Side-chain swaps in a minibinder against a Persephonella DUF2914 protein

The target was a DUF2914 domain-containing protein from Persephonella sp.

Target sequence: MKQFLKSAFLGLSLFSFAFAGTEVNQIVCGENVENREIVNPSDNLPNNLENIYCLSALKTDEAPTTVYHVWYYNGKEMAKIELPVKLNSPNYRVWSSKKLISSWTGDWKLSVLDKDGNVLAEKEFKVVKSEENNSNSEEENDNSKEENSNNNE

Starting binder sequence: SNANALSEKEFIEKLDRAINQFKSELEPIARMFEEAGGDKDKVQKIEKELAELVKYYFERYLDIVRDYLQ

This is the structural model for those sequences.
């Protein structure tokens, strides 16, 4: 009798551990994305970039599902980007970009939310005034303007 | 037309994504105007920031159109 209750309770506990079904292995932010990787990752990014990119690598067993990248500047929400997660994977990469307004130097944060709005993980970084003008101005490679994530295994 | 040209479906999907991201990035601008409360210096700063955002997305739309027409 007591043994059966313990087993039933343990069974419920194991079932409960299938909890979110989605976890974040890593968040990386940087200047660009190429081949589904962040280019020039940094915790201090210059304000002369057109966009900042953040990638989150997910572990999930509940696909299809959705996560959100929520971008914050000095504690204020600046964008919320829906990112479909199409396949179960131990390392499913999704990324988004944020148009950077040059005057928005300060404290930034990228939060990864699950489909129910629970925060799974967060990454803080800073945008700092660039050394000005070493800029040869160029606007840069356009092939990285895709704001979408991509599936990968 | 070349091998890199978008199909009609890809064009519509890319444009839809760019529009939705622009809308998401506009929402905080609206809140900033509300919070400025008519302060002229704050409003002018927010207007410059909005102009930069609008310019970026308008150029993004033109790039998507170019990829479709090429």
């Amino acid at each position: 009798m007591k043994q059966f209750l313990k087993s039933a309770f343990l069974g419920l506990s194991l079932f409960s551990f299938a909890f979110a079904g989605t976890e974040v292995n890593q968040i990386v932010c940087g200047e660009n994305v190429e081949n589904r990787e962040i280019v020039n990752p940094s915790d201090n990014l210059p304000n002369n970039l057109e966009n900042i990119y953040c990638l989150s690598a997910l572990k999930t067993d509940e696909a299809p599902t959705t996560v959100y990248h929520v971008w914050y500047y000095n504690g204020k929400e600046m964008a919320k980007i829906e990112l479909p997660v199409k396949l179960n994977s131990p390392n499913y990469r999704v990324w988004s970009s944020k148009k950077l307004i040059s005057s928005w130097t300060g404290d930034w944060k990228l939060s990864v939310l699950d489909k129910d709005g629970n925060v799974l993980a967060e990454k803080e970084f800073k945008v700092v005034k660039s050394e000005e003008n070493n800029s040869n101005s160029e606007e840069e490679n356009d092939n990285s303007k895709e704001e979408n994530s991509n599936n990968n295994e | 037309s070349n091998a890199n040209a978008l199909s009609e479906k890809e064009f519509i999907e890319k444009l839809d994504r760019a529009i939705n991201q622009f809308k998401s990035e506009l929402e905080p601008i609206a809140r900033m105007f509300e919070e400025a409360g008519g302060d002229k210096d704050k409003v002018q700063k927010i207007e410059k920031e909005l102009a930069e955002l609008v310019k970026y997305y308008f150029e993004r739309y033109l790039d998507i159109v170019r990829d479709y027409l090429q």

Every structure and effect described here came from comparing computed models of the complex, and none was measured.

1. The swap p.Lys45Phe was predicted to be very harmful. Lys45, in the binder's second helix, had only grazed the target's Ser103, yet with phenylalanine there the binder could not be placed reliably. So faint a contact did not explain the loss. The starting design remained the incumbent, the best so far and the basis for the next variant.

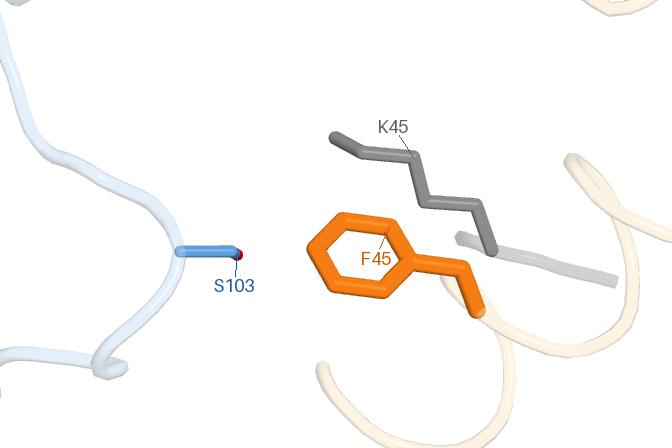
Binder swap p.Lys45Phe near target Ser103, with the old side chain in gray, the new one in orange and target residues in blue. Only one of the repeated predictions is pictured each time, with dashes for its possible hydrogen bonds; the text goes by what most predictions agree on, which may be fewer bonds.

2. For p.Ser24Lys, the prediction was one of severe harm. Ser24, in the binder's first helix, had hydrogen-bonded to the backbone of Lys80 on a target strand, and the variant had no dependable binding position. A residue so close to the target's main chain may have had little room to grow, and a positive charge was probably unwelcome beside a lysine.

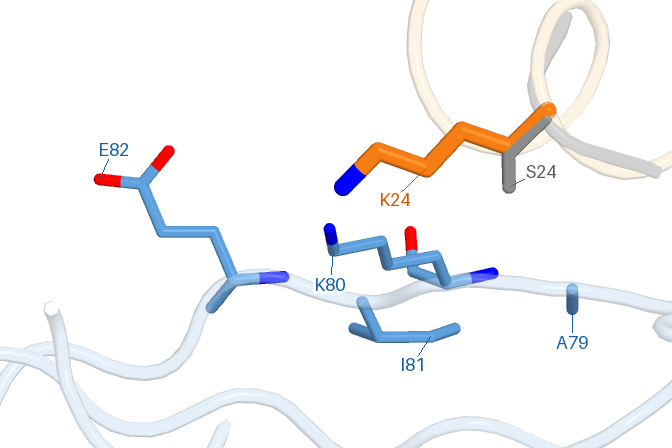
Binder swap p.Ser24Lys, overlaid on the earlier design's pose, with target residues Ala79 to Glu82.

3. The variant p.Glu25His was predicted to be very harmful. Glu25, in the binder's first helix, had lain against the target's Lys98 and formed a salt bridge with it. Histidine offered no negative charge to sustain that pairing, which may be why no convincing complex emerged.

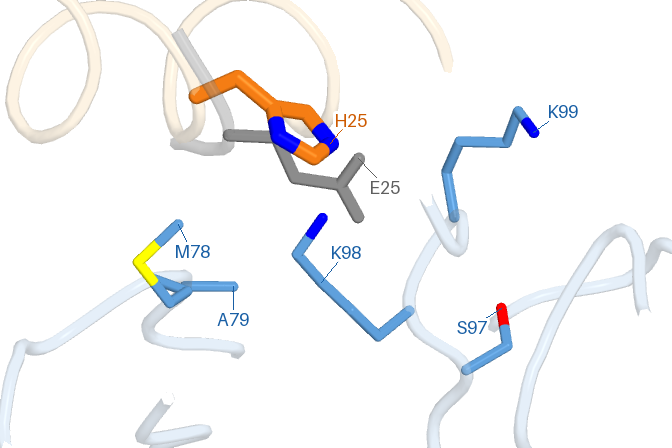
Binder swap p.Glu25His, overlaid on the earlier design's pose, near target Met78, Ala79 and Lys98.

4. At the same position, p.Glu25Met was also predicted to do great harm, leaving the binder's placement uncertain. Methionine is flexible and could in principle have lain along the target's Lys98 as glutamate had, but it could not form the salt bridge. Nonpolar contact alone was apparently insufficient.

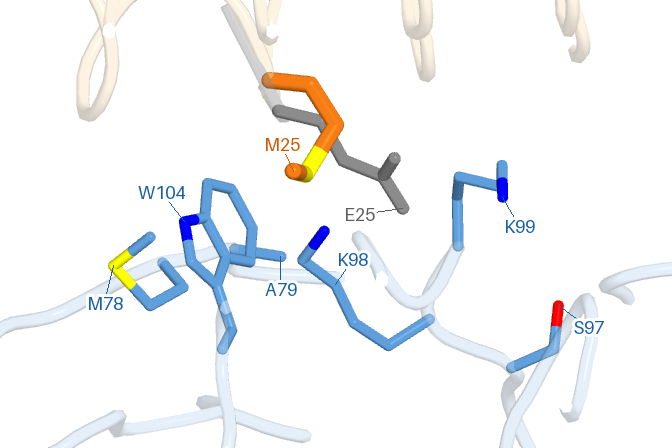
Binder swap p.Glu25Met, overlaid on the earlier design's pose, near target Ala79, Lys98 and Trp104.

5. The swap p.Lys14Met was predicted to be helpful, and this variant became the incumbent. Neither lysine nor methionine made a lasting contact with the target from this site in the first helix. Farther along that helix, the binder's Glu25 gained a contact with the target's Ala79. The benefit seemed indirect, perhaps a small change in how the helix sat, and the contacts did not reveal its cause.

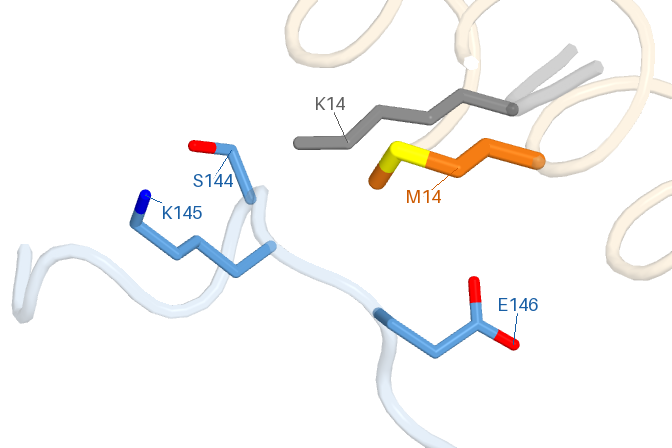
Binder swap p.Lys14Met with target Ser144, Lys145 and Glu146.

6. A large harmful effect was predicted for p.Glu52Trp. In the incumbent, Glu52 of the second helix rested against the target's Ile101. Tryptophan might have seemed a natural partner for isoleucine, but the variant found no reliable position on the target. The ring may have fitted poorly, or the acid may have been needed near the target's Lys99, its salt-bridge partner in the starting design.

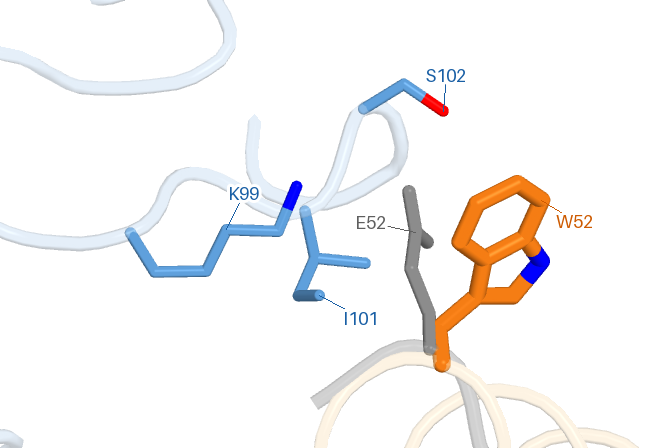
Binder swap p.Glu52Trp, overlaid on the earlier design's pose, with target Lys99, Ile101 and Ser102.

7. The variant p.Glu52Tyr was likewise predicted to be very harmful. Tyrosine brought a smaller ring and a polar hydroxyl, yet the contact between the binder's Glu52 and the target's Ile101 again gave way to an uncertain complex. Both aromatic swaps added bulk and removed charge, so they could not distinguish between those explanations.

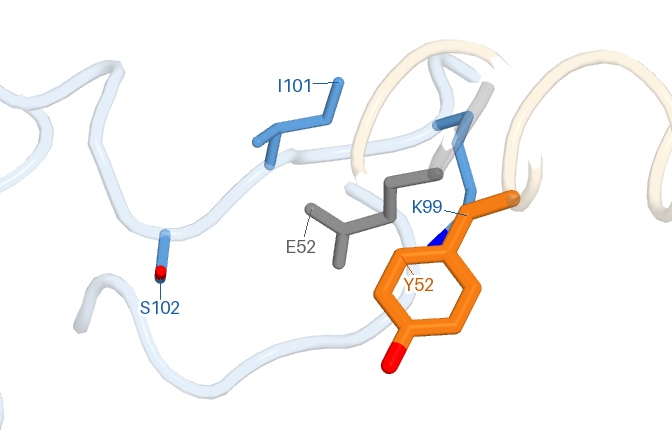
Binder swap p.Glu52Tyr with target Lys99, Ile101 and Ser102.

8. The combination p.Gln21Asn + p.Arg31Tyr + p.Leu53Gln was predicted to be very harmful and gave no trustworthy arrangement of the chains. In the binder's first helix, Gln21 had touched the target's Ile81 and hydrogen-bonded to Asn148 and the Ser97 backbone, while Arg31 had bonded to the backbone of the target's Glu77. Leu53, in the second helix, had leaned on the target's Lys99. Asparagine shortened the reach, tyrosine removed a flexible hydrogen-bond donor and glutamine made a nonpolar contact polar. The blame could not be divided among them.

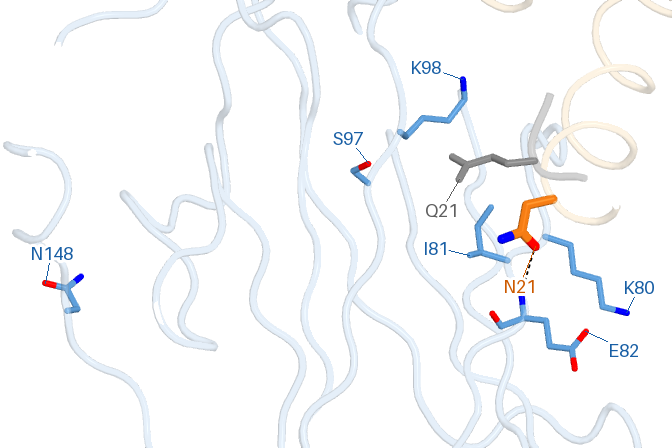
Binder swap p.Gln21Asn, with target residues including Ile81, Ser97 and Asn148.

9. With p.Pro28Ala, the predicted effect was helpful, and the swap joined Met14 in a new incumbent. Alanine kept the contact that proline had made with the target's Met78. Nearby, the binder's Ser24 settled against the target's Ala79 and Lys80, although the binder's Ile29 lost touch with the target's Trp104. Proline interrupts helical hydrogen bonding, so alanine may have let the first helix lie more evenly along the strand.

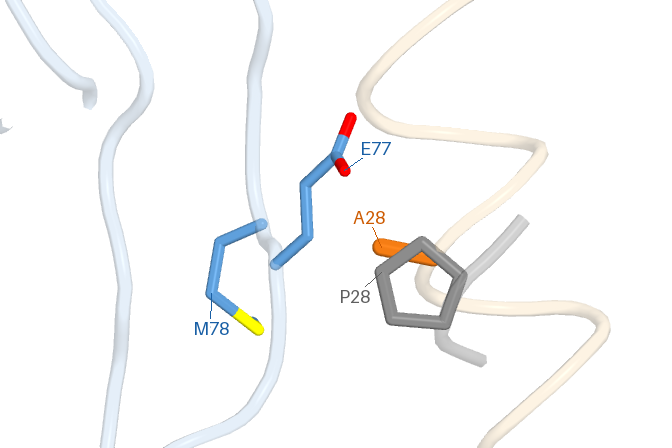
Binder swap p.Pro28Ala with target Glu77 and Met78.

10. The swap p.Glu49Asp was predicted to be harmful and was not kept. Glu49, in the second helix, had contacted the target's Ile101 and Trp104 and hydrogen-bonded to Ser103 and Trp104. Aspartate retained all of these except the bond to Ser103. Being one carbon shorter, it had less reach, but it also offered less nonpolar surface and suited a helix less well, so the missing bond was not necessarily the cause.

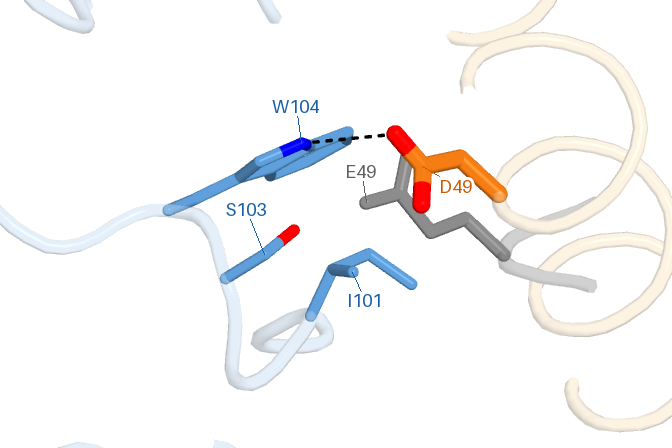
Binder swap p.Glu49Asp with target Ile101, Ser103 and Trp104.

11. Severe harm was predicted for p.Glu25Gln. The binder's Glu25 now touched the target's Ala79 and Lys98 and still formed its salt bridge with the lysine. Glutamine has nearly the same shape without the charge, yet the variant could not be docked with any certainty. Together with histidine and methionine, it strongly suggested that this position needed the negative charge itself.

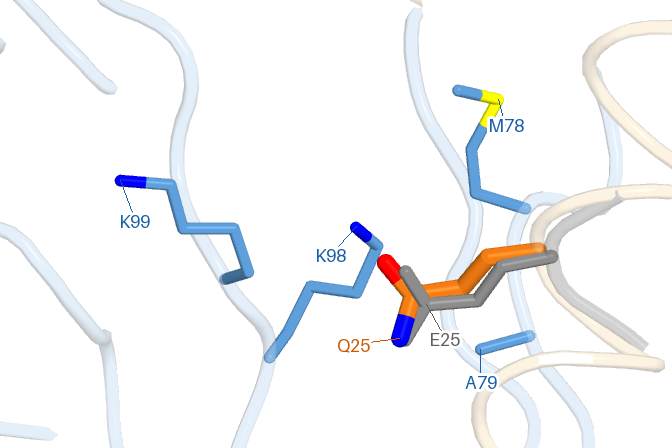
Binder swap p.Glu25Gln, overlaid on the earlier design's pose, near target Ala79, Lys98 and Lys99.

12. The combination p.Leu15Met + p.Arg17Gln + p.Glu49Ile was predicted to be helpful, and all three swaps passed into the incumbent. Position 15, in the first helix, had no persistent target contact before or after. Arg17 had only brushed the target's Pro84, whereas Gln17 lay against Ile81 and Asn148 and hydrogen-bonded to Asn148 and the Glu82 backbone. The binder's Glu13 also gained a salt bridge with the target's Lys86. In the second helix, Ile49 gave up glutamate's hydrogen bonds but stayed against the target's Ile101 and Trp104, plausible partners for a nonpolar side chain. Those bonds were therefore dispensable in this setting, although no single swap could claim the gain.

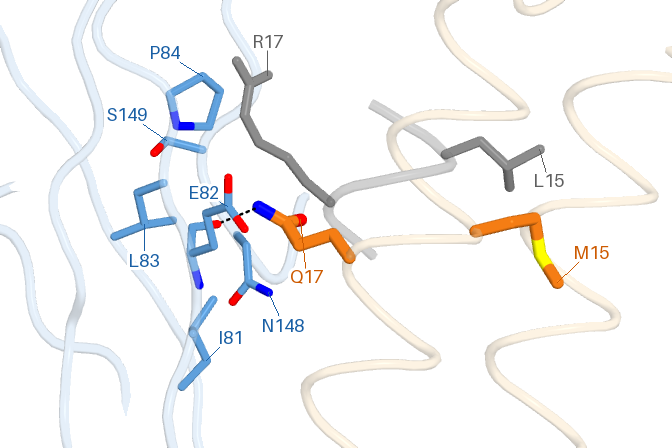
Binder swaps p.Arg17Gln and p.Leu15Met, with target residues including Ile81, Glu82, Pro84 and Asn148.

13. The variant p.Glu35Leu was predicted to be very harmful. Glu35, near the end of the binder's first helix, had formed a salt bridge with the target's Lys76. Leucine could not replace that attraction, and the binder's position became doubtful. As at position 25, an acid facing a target lysine appeared important.

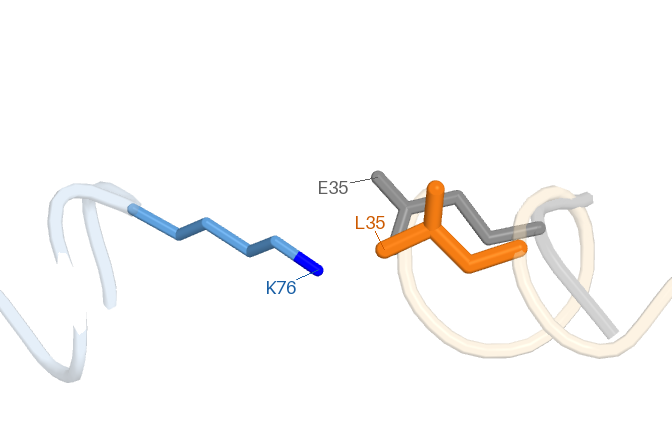
Binder swap p.Glu35Leu, overlaid on the earlier design's pose, with target Lys76.

14. For p.Glu52Ala + p.Tyr56Met + p.Arg60Met, the prediction was again severe harm, with no credible complex. All three sites lay along the binder's second helix. Glu52 had touched the target's Ile101, Tyr56 had rested on Asn51 and Lys99 while hydrogen-bonding to Asn51, and Arg60 had lain against Glu147 in a salt bridge. The swaps stripped the polar groups from this whole stretch, and any or all of them could have been responsible.

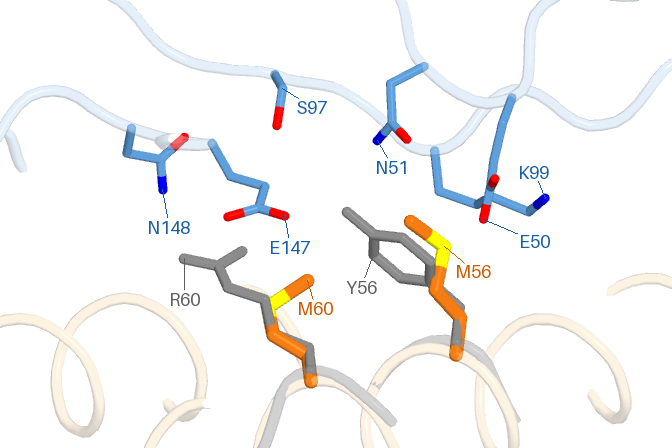
Binder swaps p.Tyr56Met and p.Arg60Met, overlaid on the earlier design's pose, near target Asn51, Lys99 and Glu147.

15. The combination p.Glu10Asp + p.Gln17Val + p.Ala51Asp was predicted to be harmful. Binder positions 10 and 51, in the first and second helices, made no stable target contacts in either form. Val17 only skimmed the target's Ile81 and Glu82, losing glutamine's hydrogen bonds to Asn148 and the Glu82 backbone. This short, nonpolar side chain was the likeliest cause, though the aspartates might also have weakened the helices.

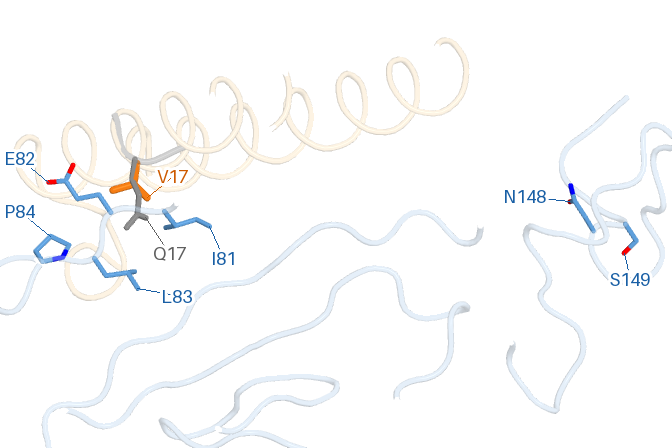
Binder swap p.Gln17Val, with target residues including Ile81, Glu82 and Asn148.

16. On its own, p.Arg60Leu was predicted to do great harm. The binder's Arg60 had reached from the second helix to pair with Glu147 in a target loop. Leucine was shorter and uncharged, and the variant had no well-defined placement. Loss of the salt bridge was a likely reason, and one that also fitted the methionine in variant 14.

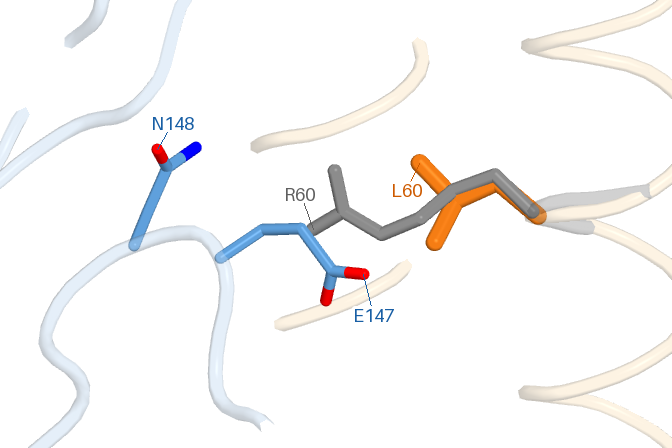
Binder swap p.Arg60Leu, overlaid on the earlier design's pose, with target Glu147 and Asn148.

17. The single swap p.Leu53Gln was predicted to be harmful. Gln53 still lay against the target's Lys99, but on the other helix the binder's Gln17 lost its hydrogen bond to the target's Asn148. Leucine may have suited the lysine's hydrocarbon stem better, or helped to hold the helices in register. The harm was milder than in variant 8, hinting that the other swaps there had contributed, although the incumbent had since changed.

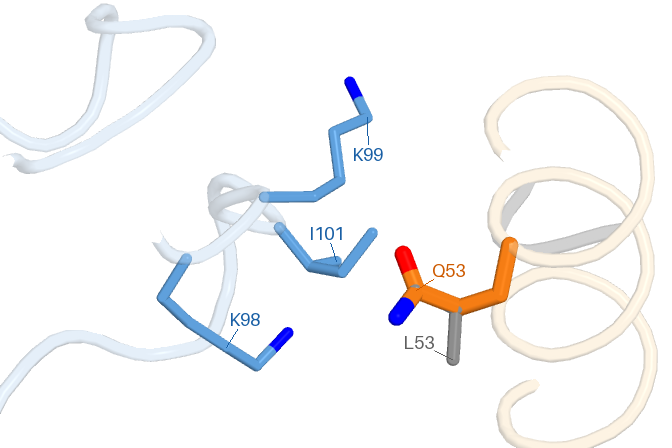
Binder swap p.Leu53Gln with target Lys98, Lys99 and Ile101.

18. The variant p.Tyr56Trp was predicted to be very harmful. The binder's Tyr56 had set its ring against the target's Asn51 and Lys99 and hydrogen-bonded to Asn51. Tryptophan remained aromatic but changed the ring's shape and lacked the hydroxyl, and no reliable complex formed in the model. Methionine in variant 14 had also lacked that group, consistent with a need for tyrosine's particular geometry.

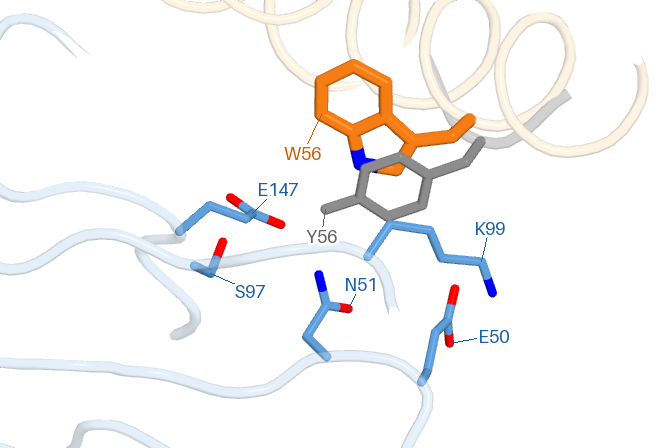
Binder swap p.Tyr56Trp, overlaid on the earlier design's pose, with target residues including Asn51 and Lys99.

19. A large harmful effect was predicted for p.Glu52Arg, which left the binder without a dependable position. The swap reversed the charge of a second-helix residue that had touched the target's Ile101 and lay near its Lys99. Tryptophan, tyrosine, alanine and arginine differed widely in size but all removed the acid. Charge was thus the simplest common explanation, although alanine was never tried alone and the incumbent showed no steady salt bridge here.

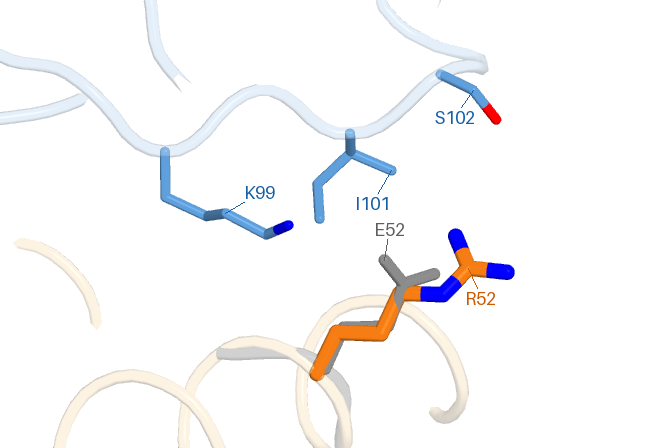
Binder swap p.Glu52Arg, overlaid on the earlier design's pose, with target Lys99, Ile101 and Ser102.

The best design overall was variant 12, which carried p.Lys14Met + p.Leu15Met + p.Arg17Gln + p.Pro28Ala + p.Glu49Ile. It was predicted to be a large improvement on the start, and its interface was modelled with confidence.

Final binder sequence: SNANALSEKEFIEMMDQAINQFKSELEAIARMFEEAGGDKDKVQKIEKILAELVKYYFERYLDIVRDYLQ

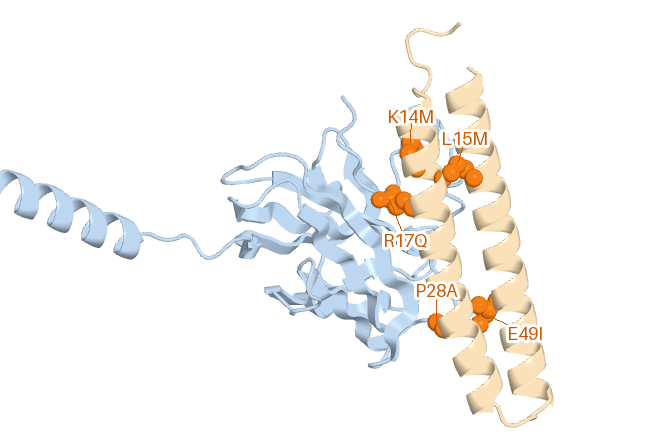
The whole final complex, with the target in pale blue, the binder in pale orange and side chains that differ from the start as orange spheres.

For this target, the predictions favored a first helix lying close along the strand around Met78 to Ile81, with small residues at binder positions 24 (serine) and 28 (alanine rather than proline). They favored complementary charges: binder Glu25 against target Lys98, Glu35 against Lys76 and Arg60 against Glu147, with Glu52 retained near Ile101 and Lys99. The pairing of binder Glu13 with target Lys86 was present but untested.

Polar side chains long enough to reach the target's backbone also featured in the preferred design, namely Gln17, Gln21 and Arg31, although these positions were changed only in combinations. On the second helix, the predictions favored Tyr56 against target Asn51 and Lys99, and Leu53 against Lys99. They accommodated nonpolar Ile49 beside target Ile101 and Trp104, the latter also contacted by binder Met32. Methionine was preferred to lysine at binder position 14, despite making no steady contact.

The predictions weighed against removing the charge at binder positions 25, 35, 52 or 60, and against lysine at 24, phenylalanine at 45, aspartate at 49, glutamine at 53 and tryptophan at 56. In general, they favored preserving matched charges and hydrogen-bond geometry over adding hydrophobic bulk.